# A nanobody against a charged β-sheet surface of aspartyl-tRNA synthetase

This site on Streptococcus aspartyl-tRNA synthetase mixes two kinds of chemistry. Its β-strands display tryptophan, isoleucine and valine among acidic and basic side chains, so a binder has to cover hydrophobic surface without leaving buried charges unpaired. Every structure and binding outcome here comes from computation rather than measurement.

Target sequence: MKMEFFGVMAFIMAVFNIGLSNKVEKLQFRMKKLEKINRKKGESMMSKMIQDLMGSKCQLMFESGVTEEYEIVDVDEEWLKLSRVDKKQQTEIRIVRIDSIRELKPIQ

Starting nanobody: EVQLLESGGGEVQPGGSLRLSCAASGFTIGDYLMSWYRQAPGKQREWVSTILTSGGAFYAESVKGRFTISRDNAKNTLYLQMSSLRAEDTAVYYCATSKDPDDWGDSGSIMYWGQGTLVTVKP

The two are predicted to dock like this:
């Protein structure tokens, strides 16, 4: 769901709170209809974007500010399973909540 | 004081099943990420499965479809149901917890481990 789109609509609705009930209700109905269509077509936009990066090596910045490189190996709605091979050739698994990631960038 | 006590290991024939238990004390398991690991003789400790605070789970590819992680919050106990066991599943199995409910495997997490329970699948 795009925050910018709903942010603009929410602002418009707040500004016209004074006596614009019929016009506001029509706009809200159209927005809810668009939201329902988007939700009916799939999972959250963020989770689908991450699924397209499955198997890709990515640079992740965590809320702590630490930046690390991992391969994305699985995703579950709010959670990522990450993998990397450390300097001793050992596979490391990390499982993190998506909300704890500030930035995610594919590595070419 | 945190304690994790595994049980349920033993000998089983190929294709057989076992259920491992991990009784936890000193914390509420439903609030944390809980995992199973295993270590075969002469090999590195290997991640097996993690149950999420949401109740979902992740599995290693080698055990998907054969193992099921679960928990019973009333008994504060973690389980691993193992089915279709193979010789390569022979290992000491450990349960573990992280203090960070949102991040497993981070080197900054303080993790607690149990003592392990041996599973032997006969050749």
């Amino acid at each position: 769901m795009k925050m910018e789109f709903f942010g603009v609509m929410a602002f418009i609705m707040a500004v016209f709170n004074i006596g614009l009930s019929n016009k506001v209700e029509k706009l809200q109905f159209r927005m809810k209809k668009l939201e329902k269509i988007n939700r009916k077509k799939g999972e959250s936009m963020m989770s689908k974007m991450i699924q397209d990066l499955m198997g890709s090596k990515c640079q992740l910045m965590f809320e702590s500010g630490v930046t690390e490189e991992y391969e994305i190996v699985d995703v579950d709605e709010e959670w990522l399973k990450l993998s990397r091979v450390d300097k001793k050739q050992q596979t490391e698994i990390r499982i993190v909540r998506i909300d704890s990631i500030r930035e995610l960038k594919p590595i070419q | 004081e945190v304690q994790l006590l595994e049980s349920g290991g033993g000998e089983v024939q190929p294709g057989g099943s076992l259920r491992l238990s991990c009784a936890a004390s000193g914390f509420t398991i439903g609030d944390y990420l809980m995992s199973w690991y295993r270590q075969a003789p002469g090999k590195q400790r290997e991640w097996v499965s993690t149950i999420l605070t949401s109740g979902g789970a992740f599995y290693a590819e080698s055990v998907k479809g054969r193992f099921t992680i679960s928990r019973d919050n009333a008994k504060n106990t973690l389980y691993l149901q193992m089915s279709s066991l193979r010789a390569e599943d022979t290992a000491v199995y450990y349960c573990a917890t992280s203090k960070d409910p949102d991040d497993w495997g981070d080197s900054g997490s303080i993790m607690y481990w149990g003592q392990g329970t041996l599973v032997t699948v006969k050749p």

Numbering is sequential along each chain and follows no antibody scheme. At the start, the binder's CDR2 lies over target Trp79 and its neighbours, while CDR3 runs along the target strand from Arg94 to Arg97. Each trial modifies the parent, meaning the best design so far, and all substitutions are in the binder.

## 1. Leu52→Phe + Trp104→Ala

Predicted affinity falls sharply. In the parent, CDR2's Leu52 rests against target Asp76 and Trp79, while CDR3's Trp104 lies on target Ile95 and hydrogen-bonds to it through the backbone. The variant cannot be placed reliably, and this trial cannot apportion blame.

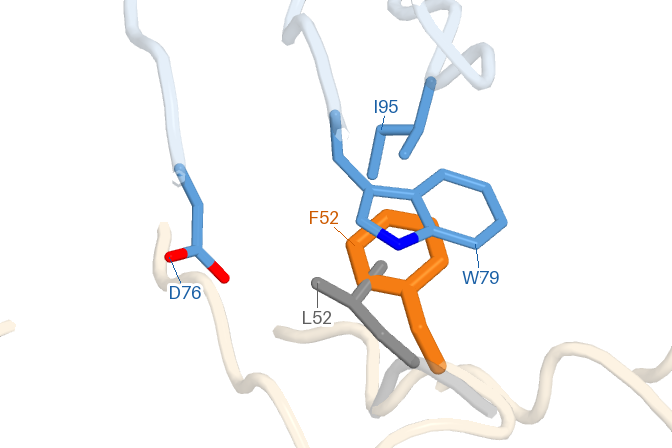
Leu52→Phe superposed on the parent's pose, with the old side chain gray, the new one orange, and target Asp76, Trp79 and Ile95 blue. Only one of the repeated predictions is pictured each time, with dashes for its possible hydrogen bonds; the text follows the consensus of the predictions, so the two can differ.

## 2. Leu52→Lys + Gly105→Asp

This pair is predicted to bind far worse. Charges replace both the leucine on target Trp79 and a CDR3 glycine that grazes target Ile93 and Arg94. Burying charge or restricting the loop could be costly, but there is no dependable pose to show which.

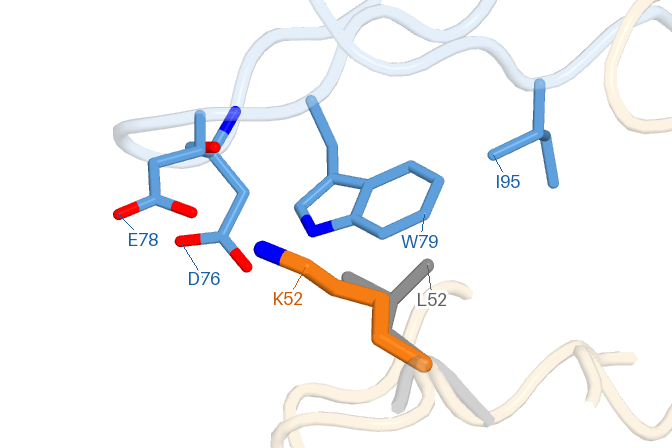
Leu52→Lys superposed on the parent's pose, near target Asp76, Glu78, Trp79 and Ile95.

## 3. Pro101→Phe + Asp103→Trp

The variant is much less likely to bind, by the model, and its placement is uncertain. Binder Pro101 only brushes target Trp79, whereas binder Asp103 forms a salt bridge with target Arg94 and touches Val96. Losing that charge pair is a plausible cost, though replacing proline may also reshape CDR3.

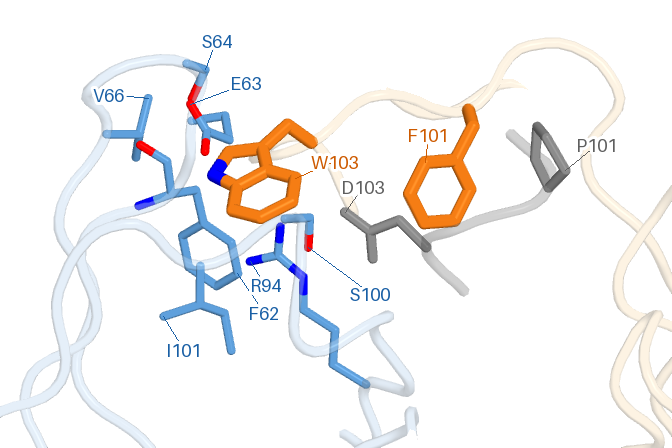
Pro101→Phe + Asp103→Trp superposed on the parent's pose, with target residues including Phe62, Val66 and Arg94.

## 4. Trp104→Ala

Predicted affinity increases, and this variant becomes the parent. Alanine gives up the indole's packing against target Ile95 but retains the backbone hydrogen bond to it. The main chain seems to supply the useful contact, and the bulky indole may fit awkwardly. This substitution alone therefore does not explain trial 1.

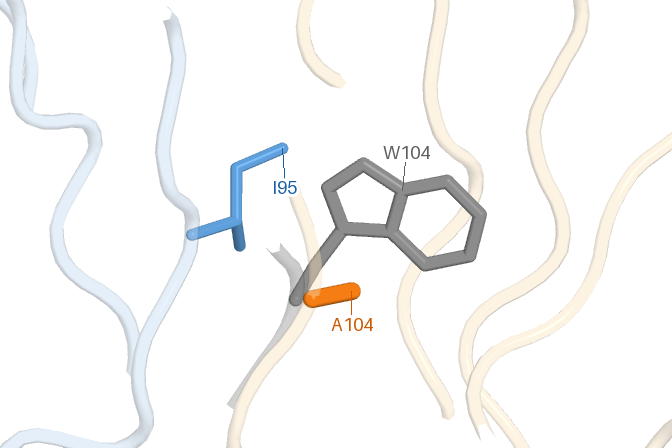
Trp104→Ala beside target Ile95, with the old binder superposed on the new pose.

## 5. Ala57→Thr + Asp102→Gly

Predicted affinity decreases steeply. CDR2's Ala57 has no lasting target contact, but CDR3's Asp102 lies against target Arg97, their backbones hydrogen-bonded. Glycine might loosen that pairing, or threonine might disturb CDR2. Without a trustworthy pose, both remain conjecture.

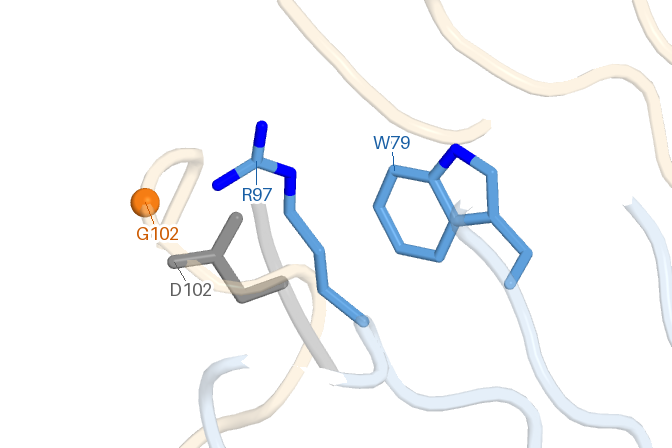
Asp102→Gly superposed on the parent's pose, near target Trp79 and Arg97.

## 6. Lys99→Val + Tyr112→Ile

The design is predicted to bind much worse, and no convincing complex emerges. Neither original CDR3 residue consistently touches the target, so contacts do not explain the loss. An altered loop conformation is one possibility.

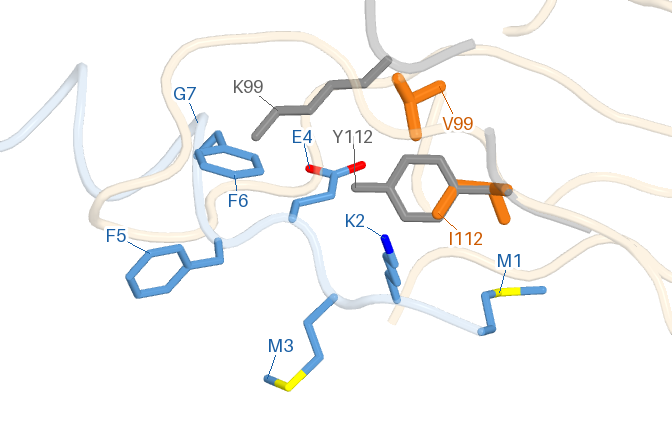
Lys99→Val + Tyr112→Ile superposed on the parent's pose, with target Met1 through Gly7.

## 7. Tyr112→Glu

Predicted affinity is essentially unchanged, and the parent stays. Neither tyrosine nor glutamate engages the target steadily here. The ring appears dispensable, which leaves the change at binder position 99, isoleucine specifically, or their combination to explain trial 6.

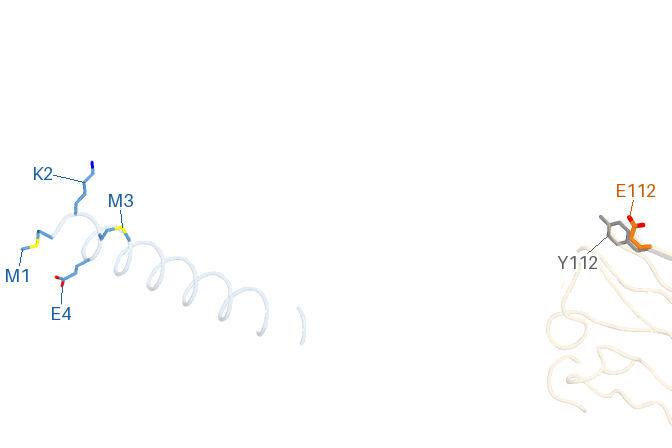
Tyr112→Glu, shown with target Met1 through Glu4.

## 8. Phe58→Trp + Asp106→Tyr

Predicted affinity rises, and both substitutions are carried forward. In CDR2, Trp58 covers the same patch as phenylalanine: target Asp74 to Asp76, Trp79 to Lys81, and Ile95. It also hydrogen-bonds to target Asp74, as the indole NH allows.

In CDR3, Tyr106 leans on target Arg94, giving up aspartate's contact with target Glu92 and hydrogen bonds to the Ile93 backbone. Binder Trp47 also loses contact with target Ile95, and binder Tyr59 its backbone hydrogen bond to target Lys81. The exchange is favorable overall, but this trial cannot divide the credit.

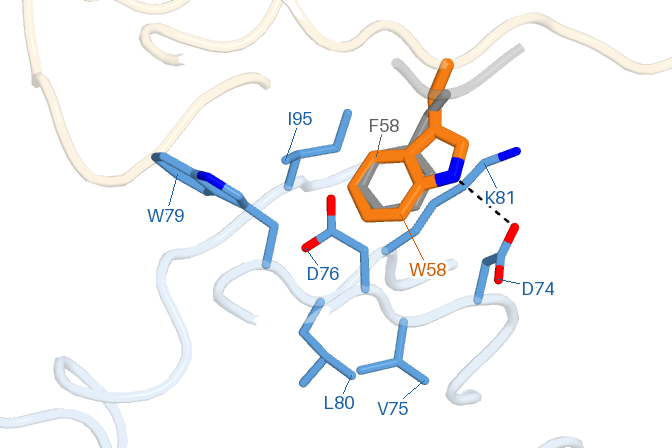
Phe58→Trp among target residues including Asp74, Trp79, Lys81 and Ile95.

## 9. Asp103→Val

By the model, this variant is far less likely to bind. Valine preserves the contact with target Val96 but cannot form the salt bridge to Arg94. With only one substitution involved, the charge pair probably matters greatly, consistent with trial 3.

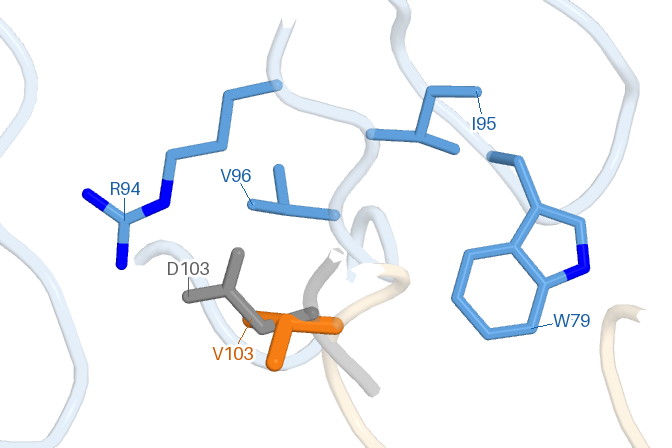
Asp103→Val near target Trp79, Arg94, Ile95 and Val96.

## 10. Leu52→Phe

Predicted affinity holds about level, so leucine stays. Phenylalanine keeps the contact with target Trp79 and reaches Ile95. Binder Trp47 also regains target Ile95, and binder Tyr106 hydrogen-bonds to target Arg84, but binder Trp58 loses its bond to target Asp74. These shifts may cancel. Each substitution from trial 1 is thus tolerated separately, although in different parents.

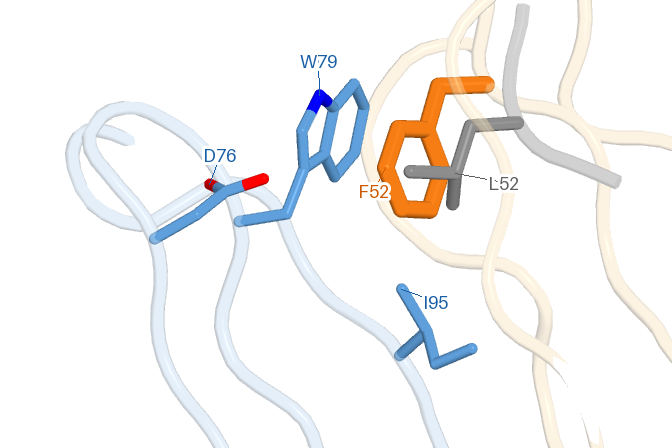
Leu52→Phe beside target Asp76, Trp79 and Ile95.

## 11. Thr53→Asp + Ala104→Tyr

The pair is predicted to bind better and gives the new parent. Where CDR2's threonine only skims target Trp79 and Arg97, Asp53 sits against Trp79 and hydrogen-bonds to it, despite the like charge of target Glu78 nearby. Binder Tyr104 also contacts target Trp79 while preserving the backbone bond to Ile95.

Position 104 can therefore accommodate a ring, perhaps because tyrosine finds a different partner from the original tryptophan. Either substitution could account for the gain.

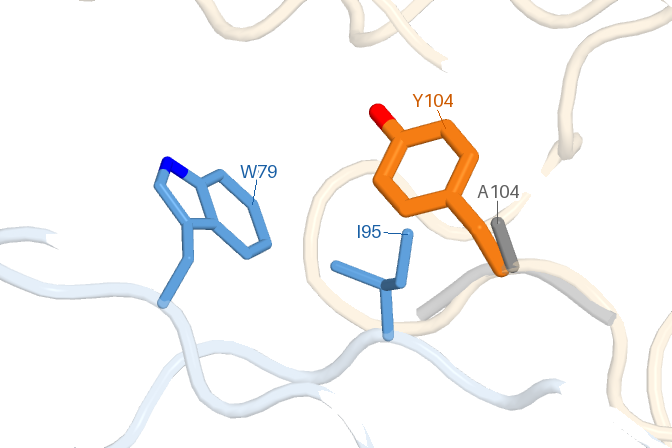
Ala104→Tyr beside target Trp79 and Ile95.

## 12. Asp53→Leu + Pro101→Tyr

Predicted affinity decreases. Leucine still touches target Trp79 and removes the like charge near Glu78, but forfeits the hydrogen bond. Binder Tyr101, like proline, hardly reaches target Trp79 or Arg97, and a new contact between binder Leu33 and target Ile95 does not compensate. The hydrogen bond may outweigh the repulsion, although losing proline could also matter.

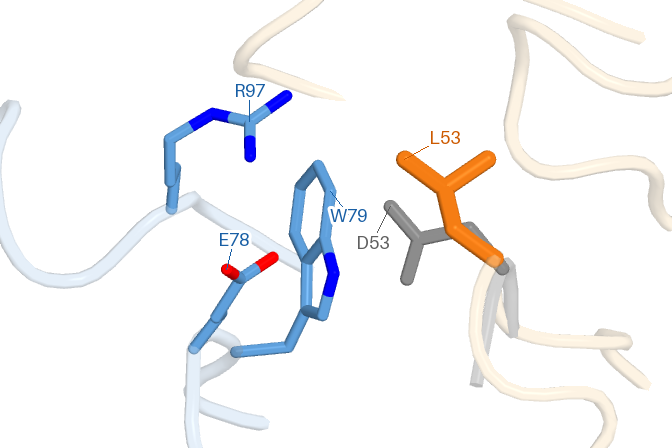
Asp53→Leu near target Glu78, Trp79 and Arg97.

## 13. Leu33→Pro + Trp58→Leu

This variant is predicted to bind far worse and has no reliable pose. In the parent, CDR1's Leu33 touches target Trp79, and binder Trp58 spans the patch around target Asp74 and Lys81. Proline may distort CDR1, while leucine offers less surface and no side-chain hydrogen-bond donor.

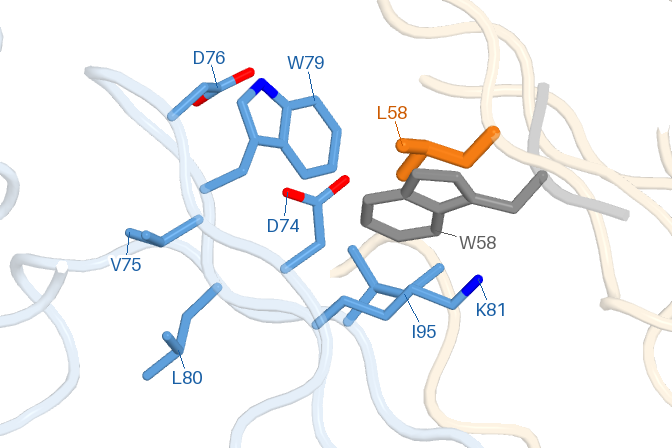
Trp58→Leu with target residues including Asp74, Trp79, Lys81 and Ile95.

## 14. Trp58→Phe + Tyr104→Gly

Binding becomes much less likely, by the model. The substitutions remove the donor to target Asp74 and a ring on target Trp79, and glycine may slacken the backbone paired with target Ile95. The complex is too uncertain to show which contacts survive.

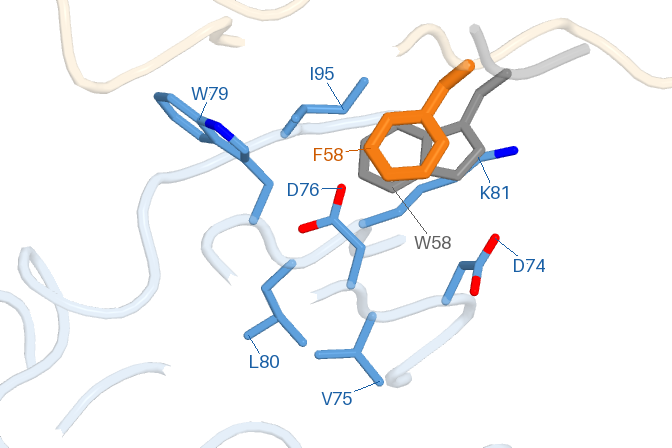
Trp58→Phe in the double variant, with target residues including Asp74, Trp79 and Ile95.

## 15. Trp58→Phe

Predicted affinity falls steeply. Phenylalanine still touches target Asp74, Lys81 and Ile95, but loses the hydrogen bond and the contacts with Val75, Asp76, Trp79 and Leu80. Binder Tyr106 also loses a hydrogen bond that it makes to target Glu68 in this parent.

The binder's Trp47 and Tyr59 contacts lost in trial 8 return without making up the difference. In this background, tryptophan's breadth and polar NH may both contribute.

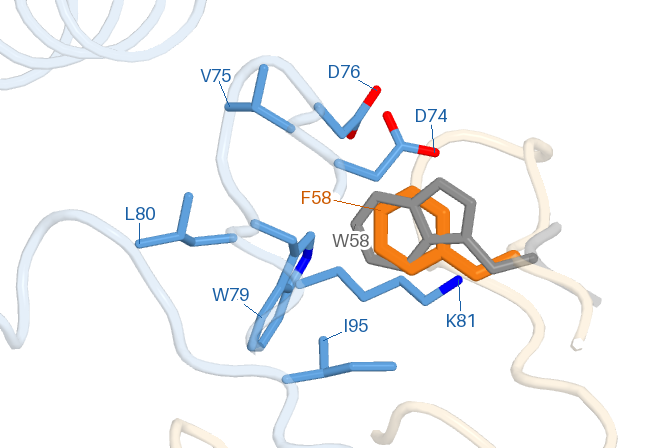
Trp58→Phe alone, with target residues including Asp74, Trp79, Lys81 and Ile95.

## 16. Asp102→Ile + Tyr106→Thr

Predicted affinity stays about the same, and the parent is retained. Binder Ile102 loses the salt bridge to target Arg97 but keeps the packing and backbone hydrogen bond. Binder Thr106 gives up target Glu68 and Arg94 and only grazes Glu92, to which binder Ser107 gains a backbone hydrogen bond. The lost contacts appear dispensable or compensated.

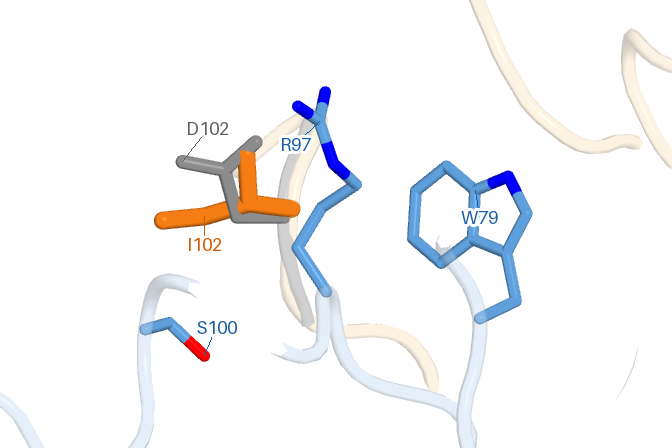
Asp102→Ile near target Trp79, Arg97 and Ser100.

## What this target wants from a binder

The best design comes from trial 11. Relative to the start it carries Thr53→Asp + Phe58→Trp + Trp104→Tyr + Asp106→Tyr, and it is predicted to bind far better, with a confidently modelled interface.

Final nanobody: EVQLLESGGGEVQPGGSLRLSCAASGFTIGDYLMSWYRQAPGKQREWVSTILDSGGAWYAESVKGRFTISRDNAKNTLYLQMSSLRAEDTAVYYCATSKDPDDYGYSGSIMYWGQGTLVTVKP

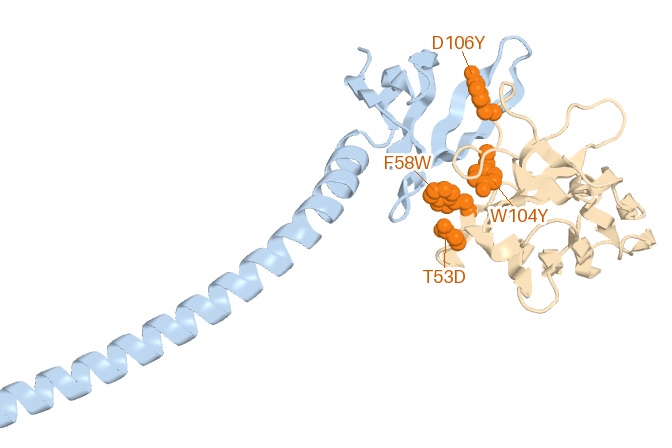
The whole final complex, with the target pale blue, the binder pale orange and side chains that differ from the start as orange spheres.

The predictions most clearly favor two binder side chains: tryptophan at 58, covering a broad patch and hydrogen-bonding to target Asp74, and aspartate at 103, paired with target Arg94. They also favor surrounding target Trp79, with hydrophobic residues at binder positions 33 and 52 and, on joint evidence, a hydrogen-bond acceptor at 53 and tyrosine at 104.

Binder positions 102 and 104 hold target Arg97 and Ile95 through the backbone and, like 106, accept more than one side chain. The predictions argue against shrinking Trp58 or making Asp103 hydrophobic. Less certainly, because they appear only in paired substitutions, they disfavor glycine at 102 or 104, proline at 33, and charge at 52 or 105.